Biochemist: The target is small ribosomal subunit protein bS16 from Mycoplasma: MVRIRLKKMGKKHYPIYRIVAMDARRSRDSAELGNLGFYIPRRDHFQLNVEMYQEFISKGAQPTKNLLSLIKAQVKLSHK

The starting nanobody, numbered sequentially rather than by an antibody scheme, is: AVQLQASGGGFVQPGGSLRLSCAASGFPISTGLLGWFRQAPGKEREFVSYIWVSIDLTYYADSVKGRFTISRDNSKNTVYLQMNSLRAEDTATYYCAKLQYLGSRISESGYSYWGQGTQVTVSS

Modelled complex:
Amino acid sequence: MVRIRLKKMGKKHYPIYRIVAMDARRSRDSAELGNLGFYIPRRDHFQLNVEMYQEFISKGAQPTKNLLSLIKAQVKLSHK
Amino acid sequence: AVQLQASGGGFVQPGGSLRLSCAASGFPISTGLLGWFRQAPGKEREFVSYIWVSIDLTYYADSVKGRFTISRDNSKNTVYLQMNSLRAEDTATYYCAKLQYLGSRISESGYSYWGQGTQVTVSS
């Protein structure tokens, strides 16, 4: 099963999230299948490659609830 | 190849209405995020509206909110922009584009595959 999720990175006081597609069924060294973007909360900076996102979804990838919530929040902020 | 074709522009009096069309080929709009931009002579291209079809989510620039409505017809692979209560400041060339990146700073640099523009002129 392929998931699209946030992968935490960065330092203790400056988190950086990468938006990645991964095979959740792989062993301890899970292979990253694609890098779809990033989110830096301290800078309020978000970017998602929509073409890659939709391509993975069309092949059966499933986004995590946390990622979907982030996407919808970024969309609503643009409306204000 | 991805192609976008904008149409439906014209001349209209203030308070009038027009409906623009953006016909897409090379990809199903059901998986796309598509938007409208406009550019008046001597001004920078500005964001108008976009729609993320797969999650049925729409956005509007403050300058057009309440007057413009973006919609789609998946069977015709086409996105529409219904423009009501048109004003002189809406005069511009309108462009349709496919969004490549969704960002906290929406800009035309996040779009690819710009269609040819269609002229909208609002004049008494």
């Amino acid at each position: 099963m392929v998931r699209i999720r946030l992968k935490k990175m960065g330092k203790k006081h400056y988190p950086i999230y990468r938006i990645v597609a991964m095979d959740a069924r792989r062993s301890r060294d899970s292979a990253e299948l694609g890098n779809l973007g990033f989110y830096i909360p301290r800078r309020d900076h978000f970017q998602l490659n929509v073409e890659m996102y939709q391509e993975f979804i069309s092949k059966g990838a499933q986004p995590t609830k946390n990622l979907l919530s982030l996407i919808k929040a970024q969309v609503k902020l643009s409306h204000k | 190849a991805v192609q976008l074709q904008a149409s439906g522009g014209g001349f209209v009096q203030p308070g009038g209405s027009l409906r623009l069309s953006c016909a897409a080929s090379g990809f199903p709009i059901s998986t796309g995020l598509l938007g409208w931009f406009r550019q008046a002579p001597g001004k920078e291209r500005e964001f108008v509206s976009y729609i993320w079809v797969s999650i049925d989510l729409t956005y509007y620039a403050d300058s057009v909110k309440g007057r413009f409505t973006i919609s789609r017809d998946n069977s015709k692979n086409t996105v529409y922009l219904q423009m009501n209560s048109l004003r002189a400041e809406d005069t511009a060339t309108y462009y349709c584009a496919k969004l490549q990146y969704l960002g906290s700073r929406i800009s035309e640099s996040g779009y690819s595959y710009w269609g040819q523009g269609t002229q909208v002129t609002v004049s008494s």

Structural biologist: The structures and every effect on binding are computed, not measured, and reflect how a prediction rates the interface.

Biochemist: What happens with phenylalanine in place of the binder's Gln100 and tryptophan in place of Arg105?

Structural biologist: Both are in CDR3. Gln100 makes a backbone hydrogen bond with target Val50 and rests against target Glu51, while Arg105 meets target His45. The mutant is expected to be a weaker binder, so the starting design remains the parent. It has no reliable placement on the target. Aromatic rings may fit poorly at these polar spots, but I can't separate the two mutations.

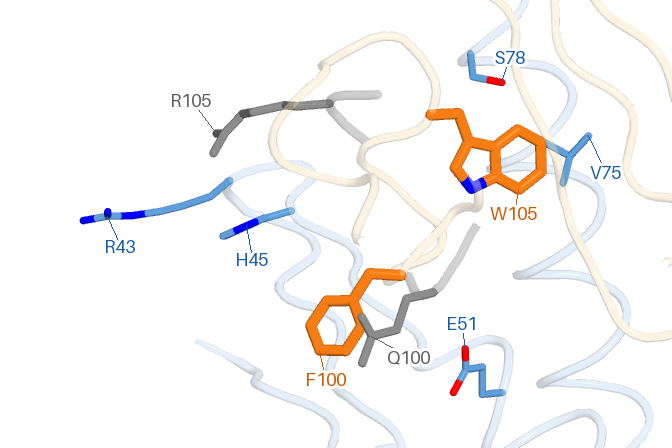
Phenylalanine in place of Gln100 and tryptophan in place of Arg105, with old side chains gray, new ones orange and target residues, including His45 and Glu51, blue. Throughout, dashed lines are the polar contacts of just the one model drawn; the description keeps to bonds found in a majority of the models.

Biochemist: And glutamate in place of Lys98?

Structural biologist: This CDR3 lysine forms a salt bridge with target Glu51. Predicted affinity falls. The modelled complex is uncertain, but the charge reversal probably turns an attraction into repulsion between two carboxylates.

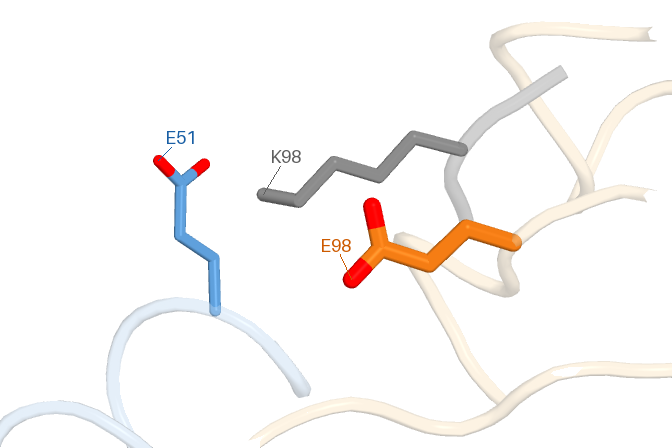
Glutamate in place of Lys98, beside target Glu51.

Biochemist: What about arginine in place of Ser104?

Structural biologist: Ser104, in CDR3, hydrogen-bonds to the backbone of target Asp44 and Phe46, lies against Phe46 and pairs with it backbone to backbone. The mutant is level with the parent by the score and isn't kept. Arginine preserves the backbone pairing, forms a salt bridge with target Asp44 and reaches target Leu77, perhaps offsetting the hydroxyl's lost bonds.

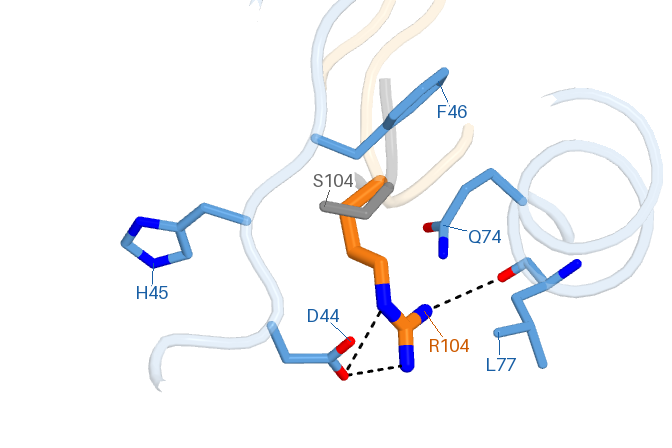
Arginine in place of Ser104, with target Asp44, Phe46 and Leu77.

Biochemist: How does alanine in place of Tyr101 fare?

Structural biologist: That CDR3 tyrosine lies against target Asn49. The mutation is predicted to impair binding. No trustworthy arrangement emerges, though a methyl group presumably cannot cover the surface that the ring does.

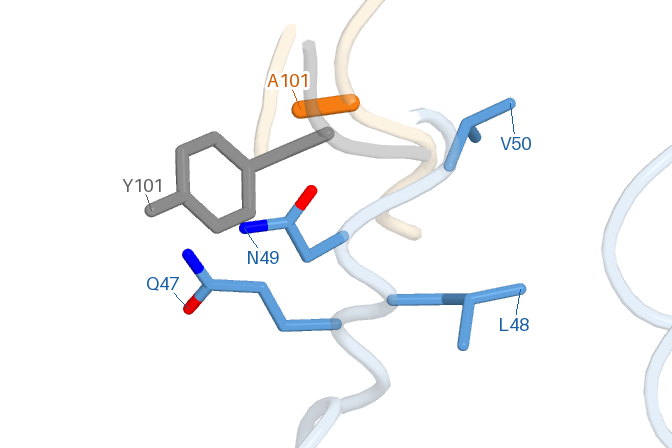
Alanine in place of Tyr101, with target Gln47 through Val50.

Biochemist: Suppose we have leucine in place of Ile55 and threonine in place of Gly103.

Structural biologist: Ile55 in CDR2 has no consistent partner, and Gly103 in CDR3 grazes target Phe46, Gln47 and Ser78. Predicted affinity rises, and this becomes the parent. Leu55 brushes target Leu68 and Ile71, Thr103 brushes target Phe46 and Gln47, and the binder's Thr31 now meets target Gln54. Several small improvements in fit may add up, with neither mutation clearly responsible.

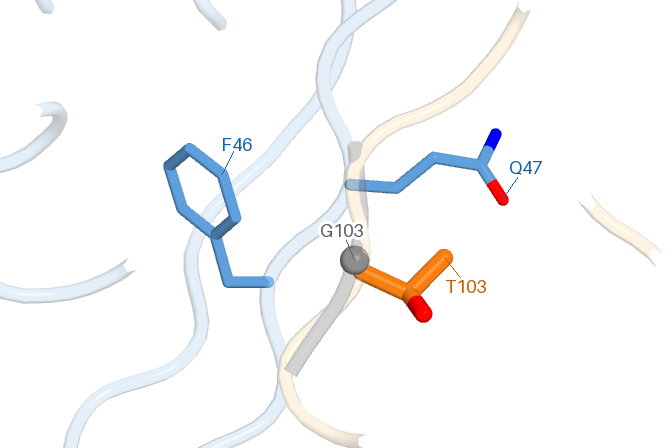
Threonine in place of Gly103, with target Phe46 and Gln47.

Biochemist: What of phenylalanine in place of Ser54, with methionine in place of Leu99?

Structural biologist: The binder's Ser54, in CDR2, hydrogen-bonds to target Gln54, and Leu99 in CDR3 just reaches target Val50. The pair is expected to hurt. Phe54 lies against target Gln54 and Ile57 without the hydrogen bond, while Met99 stays marginal. The ring may be too bulky there, although methionine could contribute.

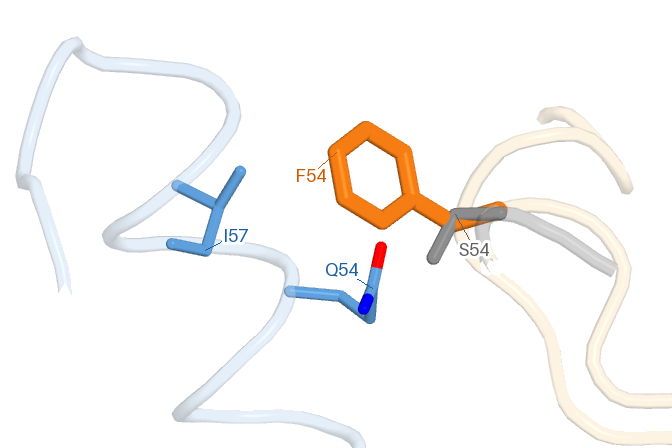
Phenylalanine in place of Ser54, with target Gln54 and Ile57.

Biochemist: And isoleucine in place of Trp52?

Structural biologist: Trp52 in CDR2 sits against target Val50, Tyr53, Ile71 and Val75. This mutant is expected to be a far weaker binder, and it cannot be positioned with confidence. Isoleucine is hydrophobic too, so the patch probably needs the breadth of the indole ring.

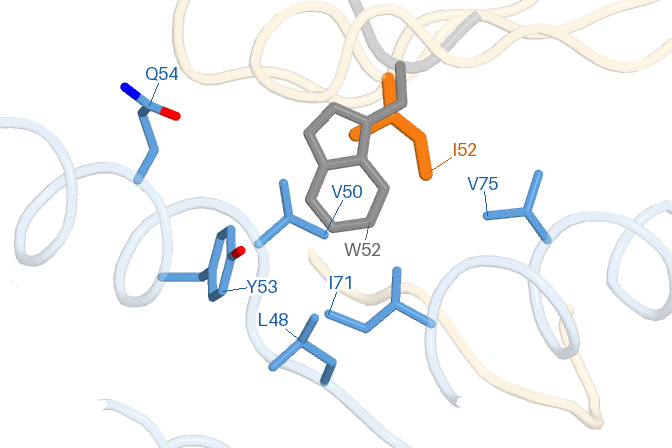
Isoleucine in place of Trp52, with target Val50, Tyr53, Ile71 and Val75.

Biochemist: What does isoleucine in place of Thr58 do?

Structural biologist: Thr58, in CDR2, makes no lasting contact with the target. The mutant is superior by the score and becomes the parent. Isoleucine makes none either, so the contacts don't explain the gain.

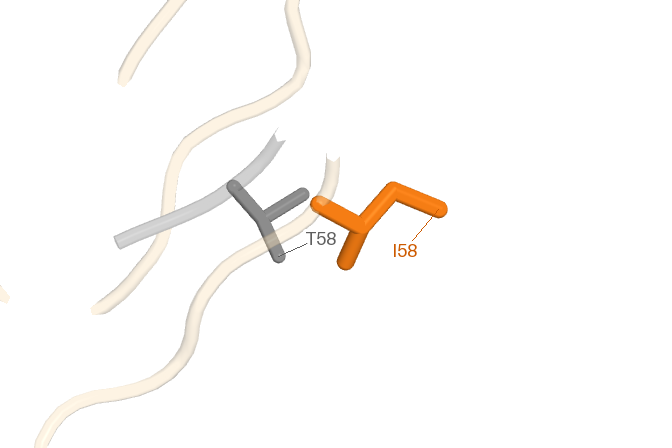
Isoleucine in place of Thr58, with no target residue close enough to draw.

Biochemist: How about arginine in place of Trp52 and threonine in place of Ser104?

Structural biologist: Trp52 still covers its hydrophobic patch, and Ser104 bonds to the backbone of target Asp44 and Phe46. Predicted affinity falls sharply, leaving no dependable model of the complex. I suspect the charge on a nonpolar surface, given the earlier cost of losing tryptophan, but this pair doesn't isolate it.

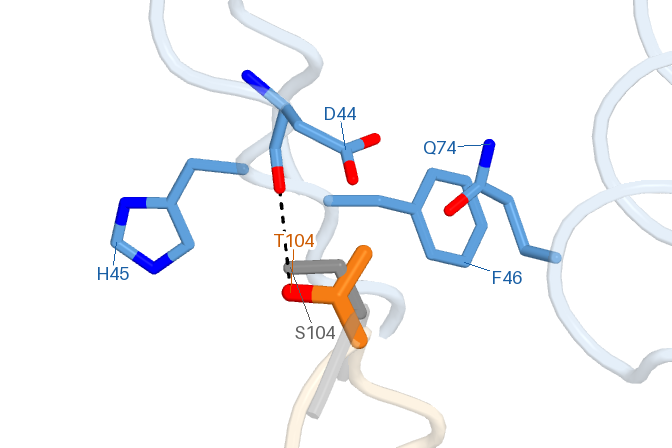
Threonine in place of Ser104, with target Asp44, His45 and Phe46.

Biochemist: Take tyrosine in place of Ile106 and asparagine in place of Tyr111.

Structural biologist: In CDR3, Ile106 touches target Ser78 and His79, and Tyr111 both leans on and hydrogen-bonds to that histidine. Predicted binding is about the same, so the parent stays. Neither new residue holds a steady contact. Elsewhere, binder Leu33, Trp52 and Leu57 pick up target Val50, Leu48 and Val75 respectively, while binder Trp52, Leu55 and Leu102 let go of target Val75, Leu68 and Gln74. The gains and losses may cancel.

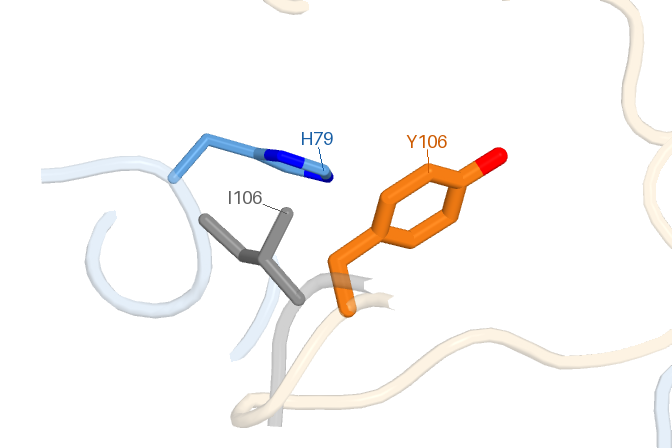
Tyrosine in place of Ile106 near target His79, with the old binder laid onto the new pose.

Biochemist: What about tryptophan in place of Leu99, together with threonine in place of Ser104?

Structural biologist: Leu99 only skims target Val50, while Ser104 has its bonds to target Asp44 and Phe46. Predicted affinity holds steady, and the mutant isn't adopted. Trp99 remains peripheral, and Thr104 keeps serine's hydrogen bonds, presumably through its own hydroxyl, as some contacts shift elsewhere. That points further to arginine as the trouble in the earlier pair containing Thr104.

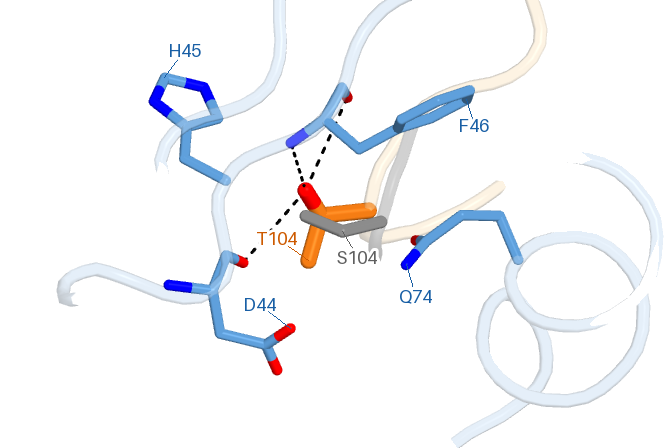
Threonine in place of Ser104, with target Asp44, Phe46 and Gln74.

Biochemist: And valine in place of Tyr111?

Structural biologist: Tyr111 lies against target His79 and hydrogen-bonds to it. The mutation is predicted to improve binding and is carried forward. Valine has no stable target contact. Binder Phe47 and Tyr50 also lose target His79, and binder Thr31 loses target Gln54, but binder Leu33, Trp52 and Leu57 gain target Val50, Leu48 and Val75. The nanobody may settle better on the hydrophobic patch, though the Asn111 mutant shows those gains without a benefit, so the explanation is incomplete.

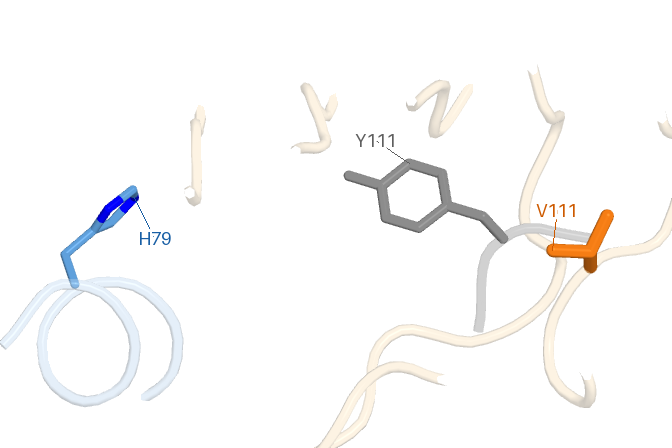
Valine in place of Tyr111, with target His79.

Biochemist: What follows from lysine in place of Leu102 and tyrosine in place of Ser104?

Structural biologist: Leu102 in CDR3 rests on target Phe46 and pairs its backbone with target Leu48, and Ser104 bonds to the same strand. The mutant is far inferior by the score, with no credible binding geometry. A charge beside the target's phenyl ring, a bulky tyrosine, or both could disrupt the strand pairing.

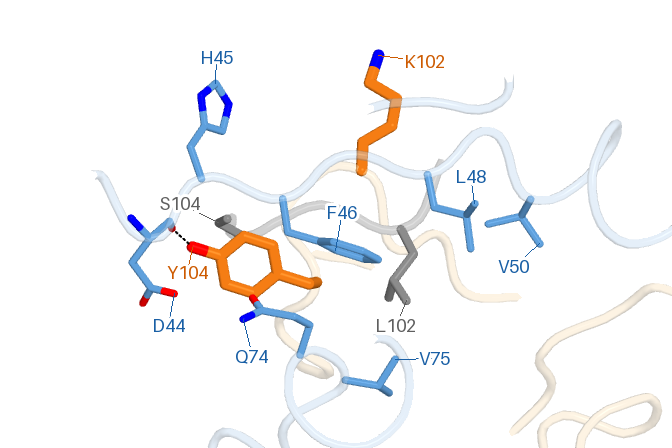
Lysine in place of Leu102 and tyrosine in place of Ser104, with target Asp44, Phe46 and Leu48.

Biochemist: How does alanine in place of Ser54 compare?

Structural biologist: The serine hydrogen-bonds to target Gln54. The mutation is expected neither to help nor to hurt, and the parent stands. Alanine only grazes that glutamine, so the bond looks dispensable. Any harm from phenylalanine here more likely comes from its size.

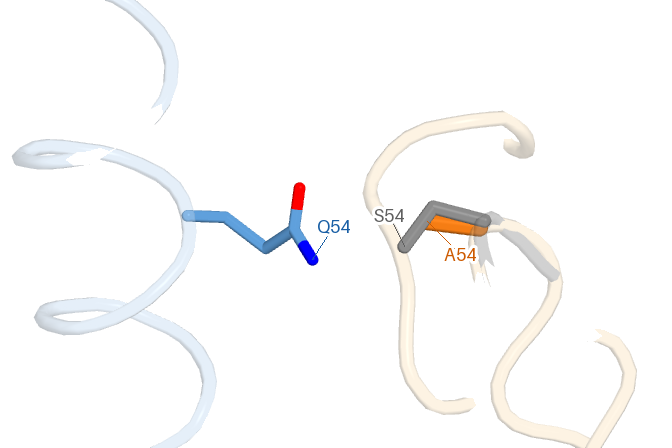
Alanine in place of Ser54, with target Gln54.

Biochemist: And phenylalanine in place of Tyr59, with asparagine in place of Leu99?

Structural biologist: Tyr59 in CDR2 touches and hydrogen-bonds to target Ser78 and His79, while Leu99 now skims target Glu51. Predicted affinity is essentially unchanged, and neither mutation is kept. Phe59 lies against target Gln74 and Val75 instead, possibly compensating for the lost bonds, and Asn99 stays at the margin.

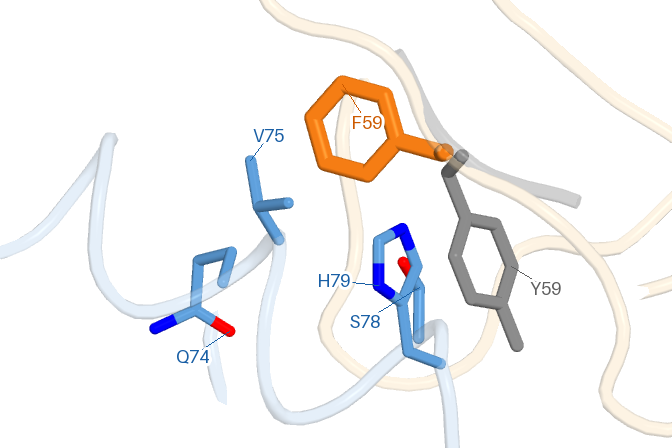
Phenylalanine in place of Tyr59, with target Gln74, Val75, Ser78 and His79.

Biochemist: What about isoleucine in place of both Leu99 and Ser104?

Structural biologist: Leu99 has that faint contact with target Glu51, and Ser104 bonds to the backbone of target Asp44 and Phe46. The mutant ties with the parent by the score and is set aside. Ile99 brushes target Val50. Ile104 loses serine's bonds but lies along target Asp44, His45 and Phe46, and its backbone bonds to target Ser78, which may be an even trade.

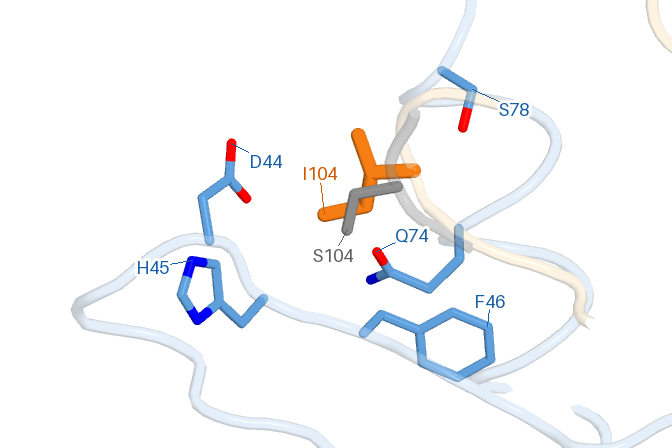
Isoleucine in place of Ser104, with target Asp44, His45, Phe46 and Ser78.

Biochemist: And alanine in place of Ser54 with arginine in place of Ser104?

Structural biologist: Ser54 bonds to target Gln54, and Ser104 to target Asp44 and Phe46. This mutant is expected to be a stronger binder and becomes the parent. Arg104 forms a salt bridge with target Asp44, pairs its backbone with target Phe46 and His79, and bonds to the backbone of target Leu77. Ala54 grazes target Gln54, which binder Thr31 touches again. Arginine may tie the target's strand to its C-terminal end. Still, alanine alone is neutral, as is arginine in an earlier parent, so the gain may depend on the combination or on the intervening mutations.

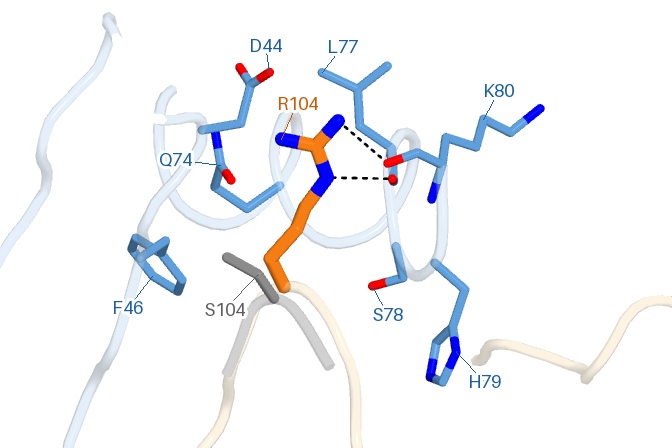
Arginine in place of Ser104, with target Asp44, Phe46, Leu77 and His79.

Biochemist: Which design comes out best overall?

Structural biologist: That one, carrying Ala54, Leu55, Ile58, Thr103, Arg104 and Val111. It is far superior to the start by the score, and its interface is confidently predicted. Its sequence is: AVQLQASGGGFVQPGGSLRLSCAASGFPISTGLLGWFRQAPGKEREFVSYIWVALDLIYYADSVKGRFTISRDNSKNTVYLQMNSLRAEDTATYYCAKLQYLTRRISESGVSYWGQGTQVTVSS

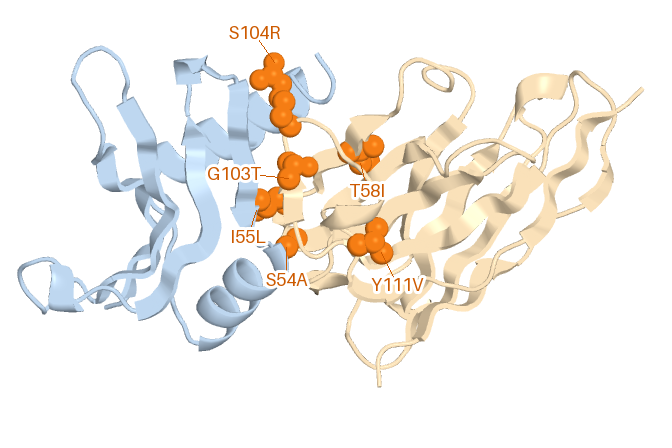
The whole final complex, with the target pale blue, the binder pale orange and side chains that differ from the start as orange spheres.

Biochemist: So what does this target want from a binder?

Structural biologist: The predictions favor a broad aromatic side chain, Trp52, on the patch formed by target Leu48, Val50, Tyr53 and Ile71, flanked by binder leucines at 33, 55 and 57. They favor a CDR3 whose backbone at 100, 102 and 104 pairs with target Val50, Leu48 and Phe46. Around that pairing, they favor a positive Lys98 facing target Glu51, the ring of Tyr101 over target Asn49, and probably a nonpolar Leu102 on target Phe46.

Binder position 104 accepts serine, threonine or isoleucine, but the best design combines arginine there, facing target Asp44, with a small alanine at 54. Position 99 is permissive, while Ile58 and Val111 are favored without steady target contacts. The predictions argue against replacing Trp52, reversing the charge at 98 or trimming Tyr101. Less certainly, since the evidence comes from paired mutations, they also disfavor a charge at 102 and bulky rings at 54, 100, 104 or 105.